# Mutations in a minibinder to an Asgard Longin domain protein

The target was the FUZ/MON1/HPS1 first Longin domain-containing protein from the Asgard group.

Target sequence: MADDVLILKTSGVPLFAKCYGGQTCKNHPDHALQSGFLAALFSFSKEAFSSNGVKSVIFEDFKLDFKVDEENDLIVVLTNPLEEDERKIKKQLSDTHKTFVEKYHPIINSFVYNTNLFADFDQDLVKLNVVSNNAKKDLPLEKIPFWKKIFVRKK

Starting binder: GKKRSKKELKRRLEEMFEKALKAAKDRLEEMKKKGGEDPEEVKEMLEAAMYMMKQLKDTFKKILKNN

This is the structural model for those sequences.
């Protein structure tokens, strides 16, 4: 099951962002910063490669999986544990994307975005079994010390 | 139009990442001024975002090299 769900416009504007895993929530990247960089990266990819780009990126403890919808200018991003089955992730991406577009079609192409407009999508993700409805379990995140090296290497 | 060289594309990718680093630092300083949120928790979230963005950058840089 996904630990985090991020849905953004290719412009970099997040529409829906929620963390569902306790350890992942404490360790999860800032969604606004992530959305801006992902949008820029996918725009770059279209220019540089003329292709659909990267489908996933593997980190030490988790992976990101992407679905790009050029018709609606959407990027769907799921954060999953490394052990999660690839076929399940593909179905999760498809179901999340399809359900989001069907539910919010009248407003996903508007020029005014407020994440509150999409806030009830949380219940759809639970019904689709993309995320767990369990309360976040806040456990110590032993893996964060590795992250601190990024800030120390300033130029 | 002309395609840009792999060297120029790699330079652009590094510049995108450096802009993201600056945005994270600015956001952290803004949060410190406002208060209200735990500065250490915000710092950890931004550090996690920076790590993720670095890995994304390195992945795309590797794709540029191989194509």
């Amino acid at each position: 099951m996904a630990d985090d769900v991020l849905i953004l416009k290719t412009s970099g504007v997040p529409l829906f962002a929620k963390c569902y895993g306790g350890q992942t929530c404490k360790n999860h990247p800032d969604h606004a910063l992530q959305s801006g960089f992902l949008a820029a990266l996918f725009s770059f990819s279209k220019e540089a490669f003329s292709s659909n780009g990267v489908k996933s990126v593997i980190f030490e403890d988790f992976k990101l999986d992407f679905k790009v919808d050029e018709e609606n200018d959407l990027i769907v991003v799921l954060t999953n544990p490394l052990e999660e089955d690839e076929r399940k992730i593909k179905k999760q991406l498809s179901d999340t994307h399809k359900t989001f577009v069907e539910k919010y079609h009248p407003i996903i192409n508007s020029f005014v975005y407020n994440t509150n407009l999409f806030a009830d999508f949380d219940q759809d993700l639970v019904k689709l079994n993309v995320v767990s409805n369990n309360a976040k379990k806040d456990l110590p995140l032993e893996k964060i010390p590795f992250w601190k090296k990024i800030f120390v290497r300033k130029k | 139009g002309k395609k840009r060289s792999k060297k120029e594309l790699k330079r652009r990718l590094e510049e995108m990442f450096e802009k993201a680093l600056k945005a994270a630092k600015d956001r952290l300083e803004e949060m410190k001024k406002k208060g209200g949120e735990d500065p250490e928790e915000v710092k950890e979230m931004l550090e996690a975002a920076m790590y993720m963005m670095k890995q994304l950058k390195d992945t795309f840089k590797k794709i540029l090299k191989n194509n």

All structures and binding outcomes described here were predicted by computation, and none was measured.

1. The first candidate carried the binder mutations F17L and M52H. F17, in helix 1, had rested against target F37, while M52, in helix 2, had lain among target Q34, F59, F62 and L64. The candidate scored below the starting binder, which remained the working design. No reliable complex emerged. A polar histidine may have suited the largely hydrophobic pocket poorly, but its effect could not be separated from the loss of the ring at position 17.

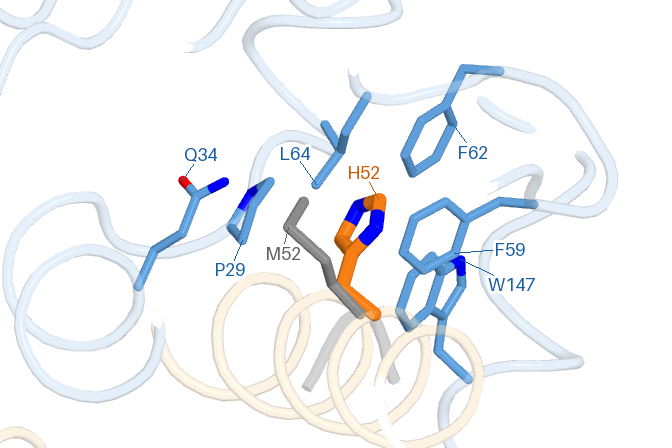
Binder mutation M52H near target Q34, F59, F62 and L64, with the old side chain in gray, the new one in orange and the target's residues in blue. The close-ups each come from a single predicted structure, whose polar contacts are dashed; the text goes by what most predictions agree on, which may be fewer bonds.

2. K25A and A48G shortened one side chain in each binder helix. K25 had made no lasting contact with the target, and A48 had touched target P29 and W147. The pair was predicted to be tolerated, scoring about level with the working design, and was not kept. Neither new residue engaged the target consistently, which suggested that the methyl group of A48 contributed little.

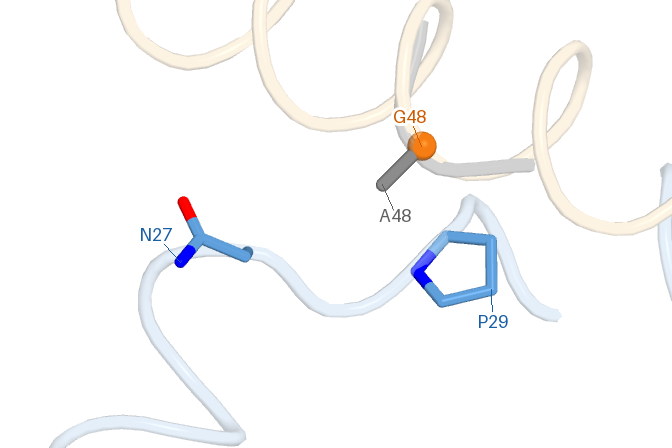
Binder mutation A48G beside target N27 and P29.

3. Q55R replaced a helix 2 glutamine that had leaned on target F59. This candidate was predicted to bind more weakly and was set aside. Its placement on the target was uncertain, so no contacts could explain why arginine was unfavorable in this background.

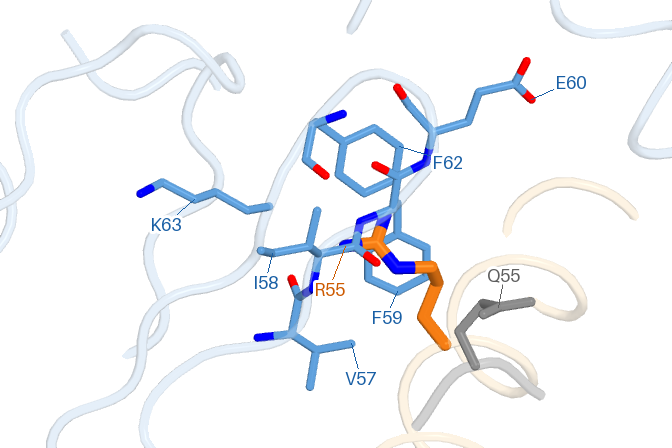
Binder mutation Q55R with target V57, F59, E60 and K63.

4. R27N in helix 1 was combined with K43G in helix 2. Binder R27 had formed a salt bridge with target D30, whereas K43 had no regular partner. The candidate was inferior by the score and was dropped. It gave no dependable binding mode. Loss of the charge pair was a plausible cause, as was destabilization of the helix by a flexible glycine.

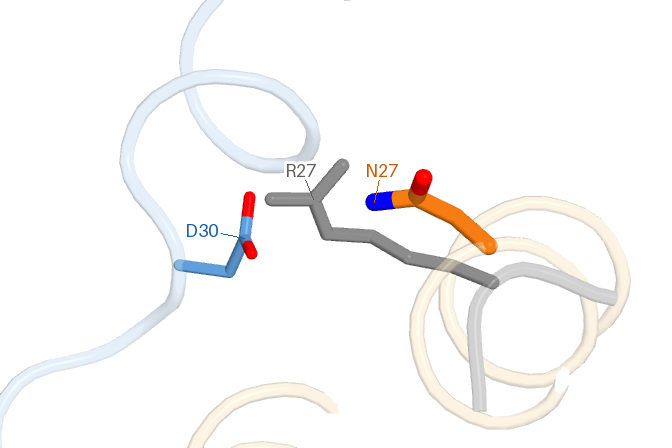
Binder mutation R27N and target D30.

5. L46V put a shorter, beta-branched side chain in helix 2, where leucine had pressed against target D30. The mutation was predicted to strengthen binding greatly, and this candidate became the working design. V46 now met target L33, while binder M53 lost its contact with that residue and binder F60 parted from target S45. The gain probably came from giving a nonpolar side chain a hydrophobic partner in place of a charged aspartate.

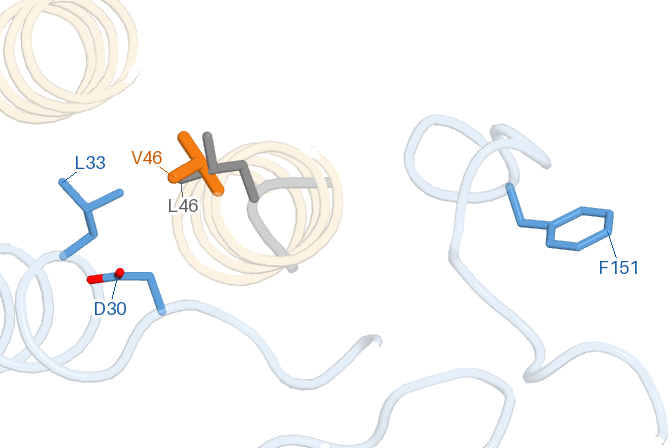
Binder mutation L46V with target D30, L33 and F151.

6. A48L and Y51T enlarged one helix 2 residue and reduced another. In the working design, A48 had touched target P29 and Y51 had touched target W147. The candidate scored far below that design and was discarded. It could not be placed with confidence. Leucine may have crowded the target loop around P29, or threonine may have been a poor substitute for an aromatic ring against tryptophan.

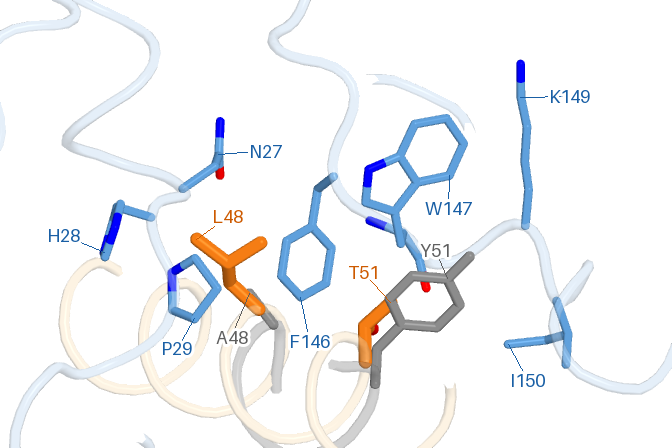
Binder mutations A48L and Y51T near target P29, F146, W147 and I150.

7. M45W and Q55Y introduced two aromatic residues into helix 2. M45 had lain against target H28, its backbone hydrogen-bonded to that of target D30, and Q55 had contacted target F59. The pair was predicted to be severely damaging and was not adopted. The bound arrangement was unresolved. Either rigid ring might have been hard to fit against the neighboring target loops.

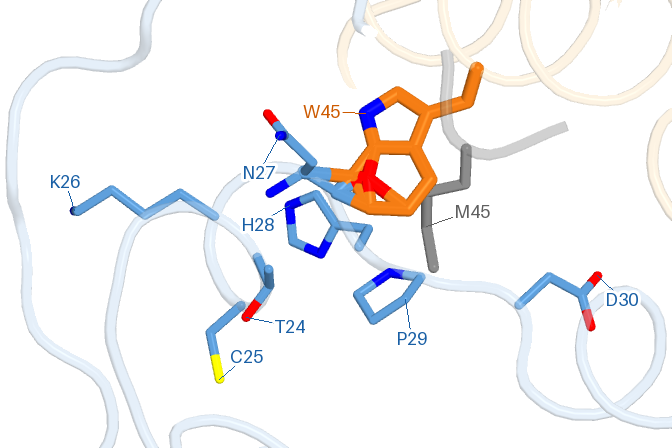
Binder mutation M45W alongside target H28, P29 and D30.

8. M52W changed only the binder methionine that had nestled among target P29, Q34, F59 and F62. The candidate was predicted to bind much more weakly, so the working design stood. Although no trustworthy complex was obtained, the result suggested that hydrophobicity alone was insufficient here: a pocket that accepted a slender, flexible methionine probably lacked room for an indole ring.

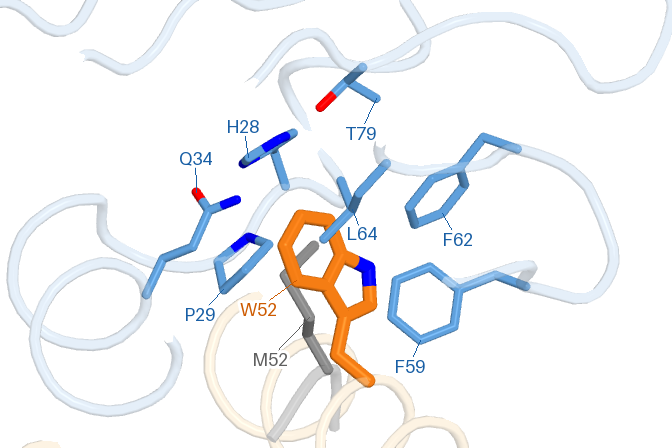
Binder mutation M52W amid target P29, Q34, F59 and F62.

9. E47Q and L64H both fell in helix 2. E47 had no persistent target contact, while L64 had packed against target F49. The candidate was far inferior by the score and was left behind. The model offered no convincing placement. Histidine was the likelier cause, since it brought polarity to a hydrophobic contact, but neither mutation was tested alone.

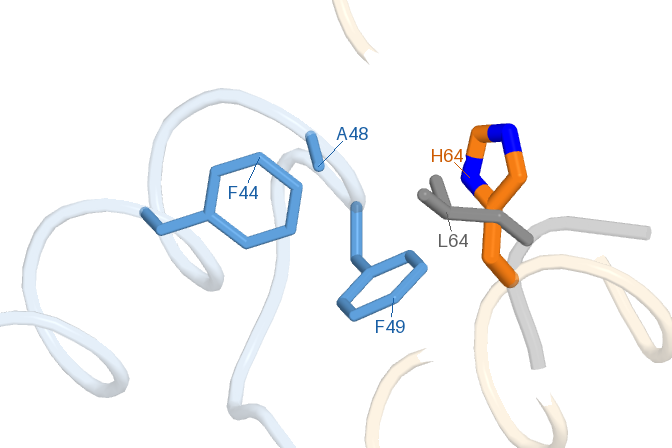
Binder mutation L64H near target F44, A48 and F49.

10. M45R and I63A altered opposite ends of the binding face of helix 2. M45 had touched target H28 and shared a backbone hydrogen bond with target D30, and I63 had touched target F49. The candidate was predicted to bind more tightly, and both mutations joined L46V in the working design. R45 kept the backbone bond and packed against D30, while A63 still reached F49. A positive charge near the aspartate may have helped, although no salt bridge appeared and the gain could not be assigned to either mutation.

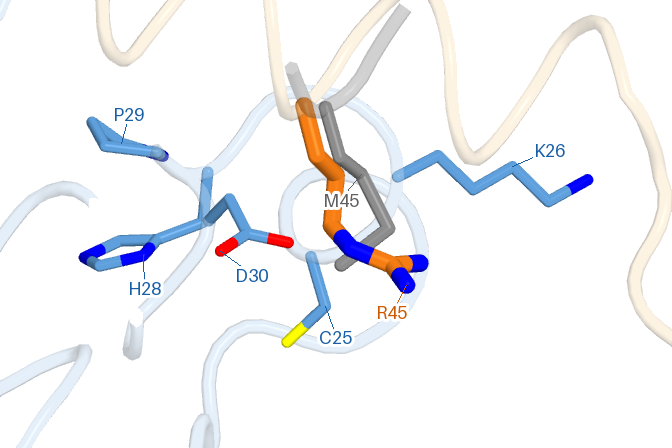
Binder mutation M45R with target H28, P29 and D30.

11. R27M removed a charge from helix 1, and L56E added one to helix 2. R27 had formed a salt bridge with target D30 and touched target L33, while L56 had sat among target F37, L38, L41 and V57. The mutations were predicted to weaken binding sharply and were rejected. No well-defined complex resulted. Burying a carboxylate among nonpolar groups is usually costly, and the loss of the salt bridge may have added to that penalty.

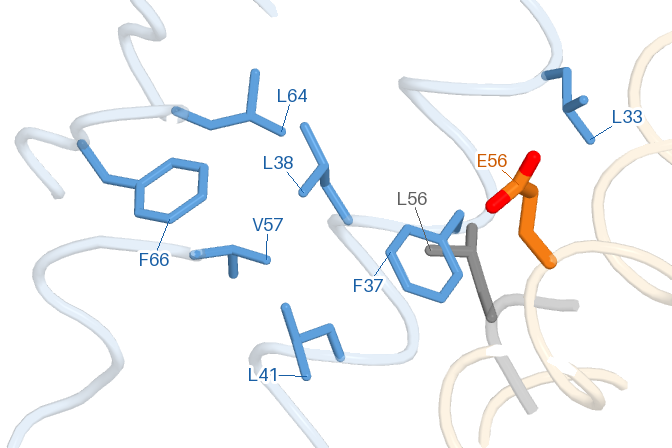
Binder mutation L56E among target F37, L38, L41 and V57.

12. L9V in helix 1 was paired with A49S in helix 2. L9 had spanned target F44 and A48, and A49 had fitted against target P29 and L33. The candidate scored far below the working design and went no further. V9 reached only F44. S49 kept both neighbors and formed a hydrogen bond to the backbone of target D30, while binder R45 lost its own backbone bond to that residue and gained contact with P29. Binder V46 and L64 also separated from target L33 and F44, respectively. The new hydrogen bond apparently did not repay these losses, whichever mutation had caused them.

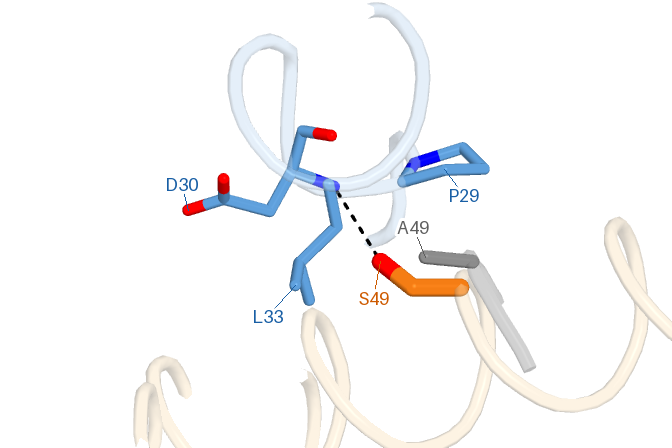
Binder mutation A49S beside target P29, D30 and L33.

13. L56I was tried with N67Q, at the binder's C-terminus. L56 had contacted target F37, L38, L41 and V57, and N67 had touched target F49. The pair was predicted to leave binding essentially unchanged and was not carried forward. I56 exchanged target L38 for target L64, and Q67 kept F49 while adding a hydrogen bond to the backbone of target A48. Binder R45 no longer packed against target D30. These gains and losses may have offset one another.

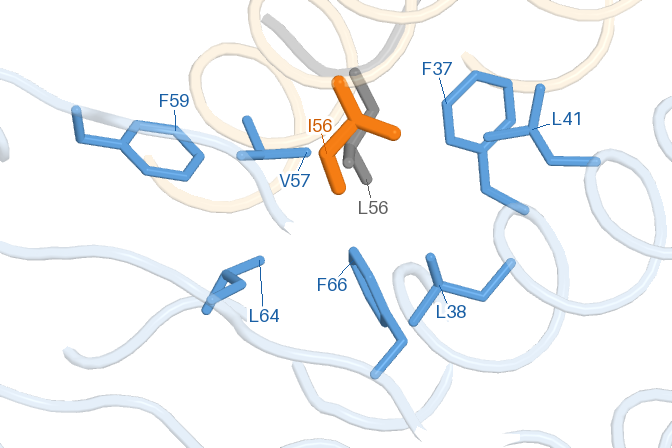
Binder mutation L56I with target F37, L38, L41, V57 and L64.

14. Q55R and L64I were made together in helix 2, where Q55 had rested on target F59 and L64 on target F44 and F49. The combination was predicted to be advantageous and became the working design. Both positions kept their partners, and R55 added salt bridges to target E60 and D61. Elsewhere, binder M31 and R45 reached target L139, and R45 formed a hydrogen bond to target H28. Charge pairing with the acidic loop was a plausible contributor. However, Q55R alone had lowered the score in candidate 3, so any benefit from it seemed to depend on L64I or on the mutations adopted in between.

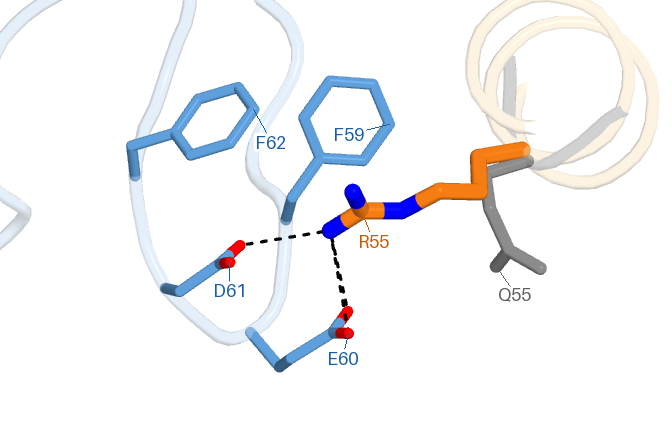
Binder mutation Q55R near target F59, E60, D61 and F62.

15. L56I was next made by itself, at a binder leucine that now touched target F37, L38, L41, V57 and F59. The candidate was predicted to bind more weakly, and leucine was retained. I56 lost L38 and F59. Binder M52 gained target L64, but binder R45 let go of target H28 and binder R55 lost its salt bridge to target E60. Branching closer to the backbone probably filled the pocket less well, a cost that N67Q or the different background may have masked in candidate 13.

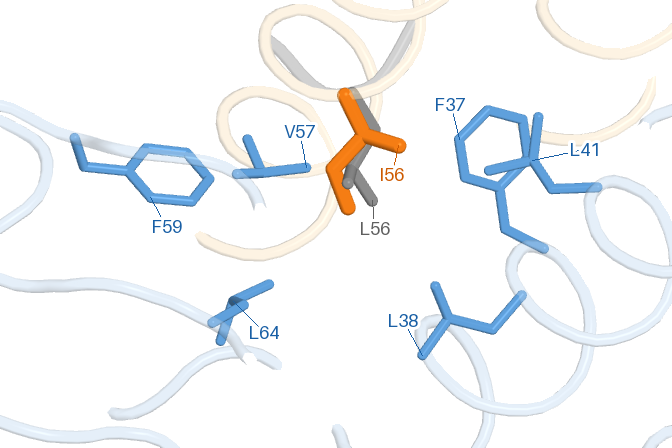
Binder mutation L56I among target F37, L38, L41, V57 and F59.

16. A23Q in helix 1 was combined with L56I. A23 had lain against target F146, and L56 had occupied the same hydrophobic pocket as before. The candidate was far inferior by the score, leaving the working design in place. The binder shifted on the target: Q23 only grazed target L33, and I56 again lacked target L38 and F59. Binder M31 and E37 lost target L139 and P140, respectively, and binder R45 lost its hydrogen bond to target H28. Because L56I alone had cost less, glutamine appeared to add to the damage, perhaps by being too large and polar for the space beside F146.

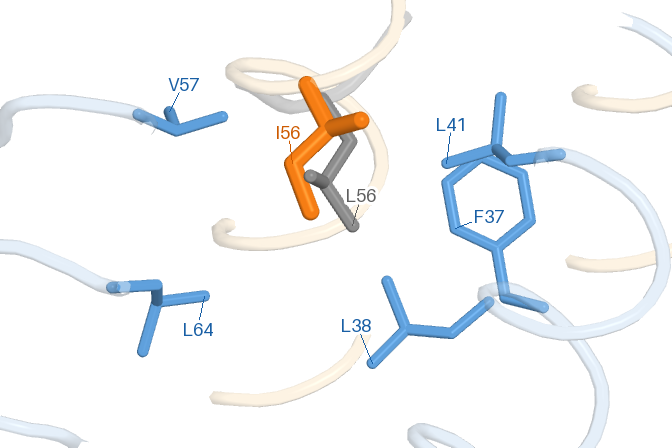
Binder mutation L56I beside target F37, L38, L41, V57 and L64.

The best design overall was candidate 14, which carried M45R, L46V, Q55R, I63A and L64I and was predicted to bind much more tightly than the starting binder, with a confidently modelled interface.

Final binder: GKKRSKKELKRRLEEMFEKALKAAKDRLEEMKKKGGEDPEEVKERVEAAMYMMKRLKDTFKKAIKNN

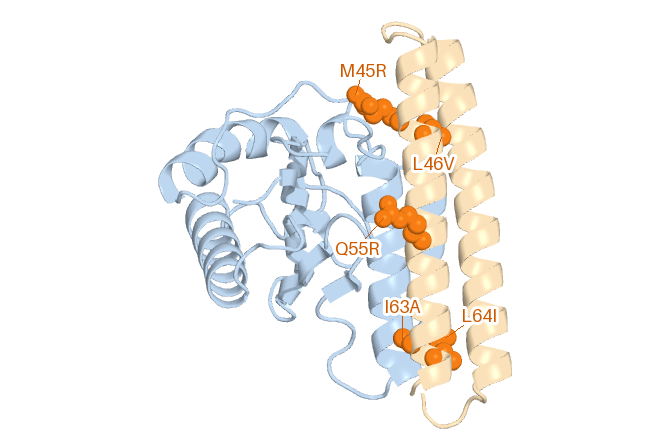
The whole final complex, with the target in pale blue, the binder in pale orange and the side chains that differ from the start as orange spheres.

The predictions favored a binder that covered the target's hydrophobic surface, from L33 through F37, L41 and F44 to F49, with nonpolar side chains from both helices. Binder L9, L13, M16, A20, M53, F60 and I64 supplied much of this cover. Shape mattered as well: valine at binder position 46 gave the one large gain, leucine suited 56 best, and methionine was preferred at 52. Small residues were favored at binder positions 23, 48 and 49, and alanine sufficed at 63, although that evidence came from paired mutations.

Around this core, the predictions favored binder arginines at 27, facing target D30 and E142, at 45, beside target H28 and D30, and, in the final background, at 55, facing target E60 and D61. They argued against tryptophan at binder position 52 and, less conclusively, against bulky rings at 45 and 55, polar or charged groups at 52, 56 and 64, and removal of the arginine at 27.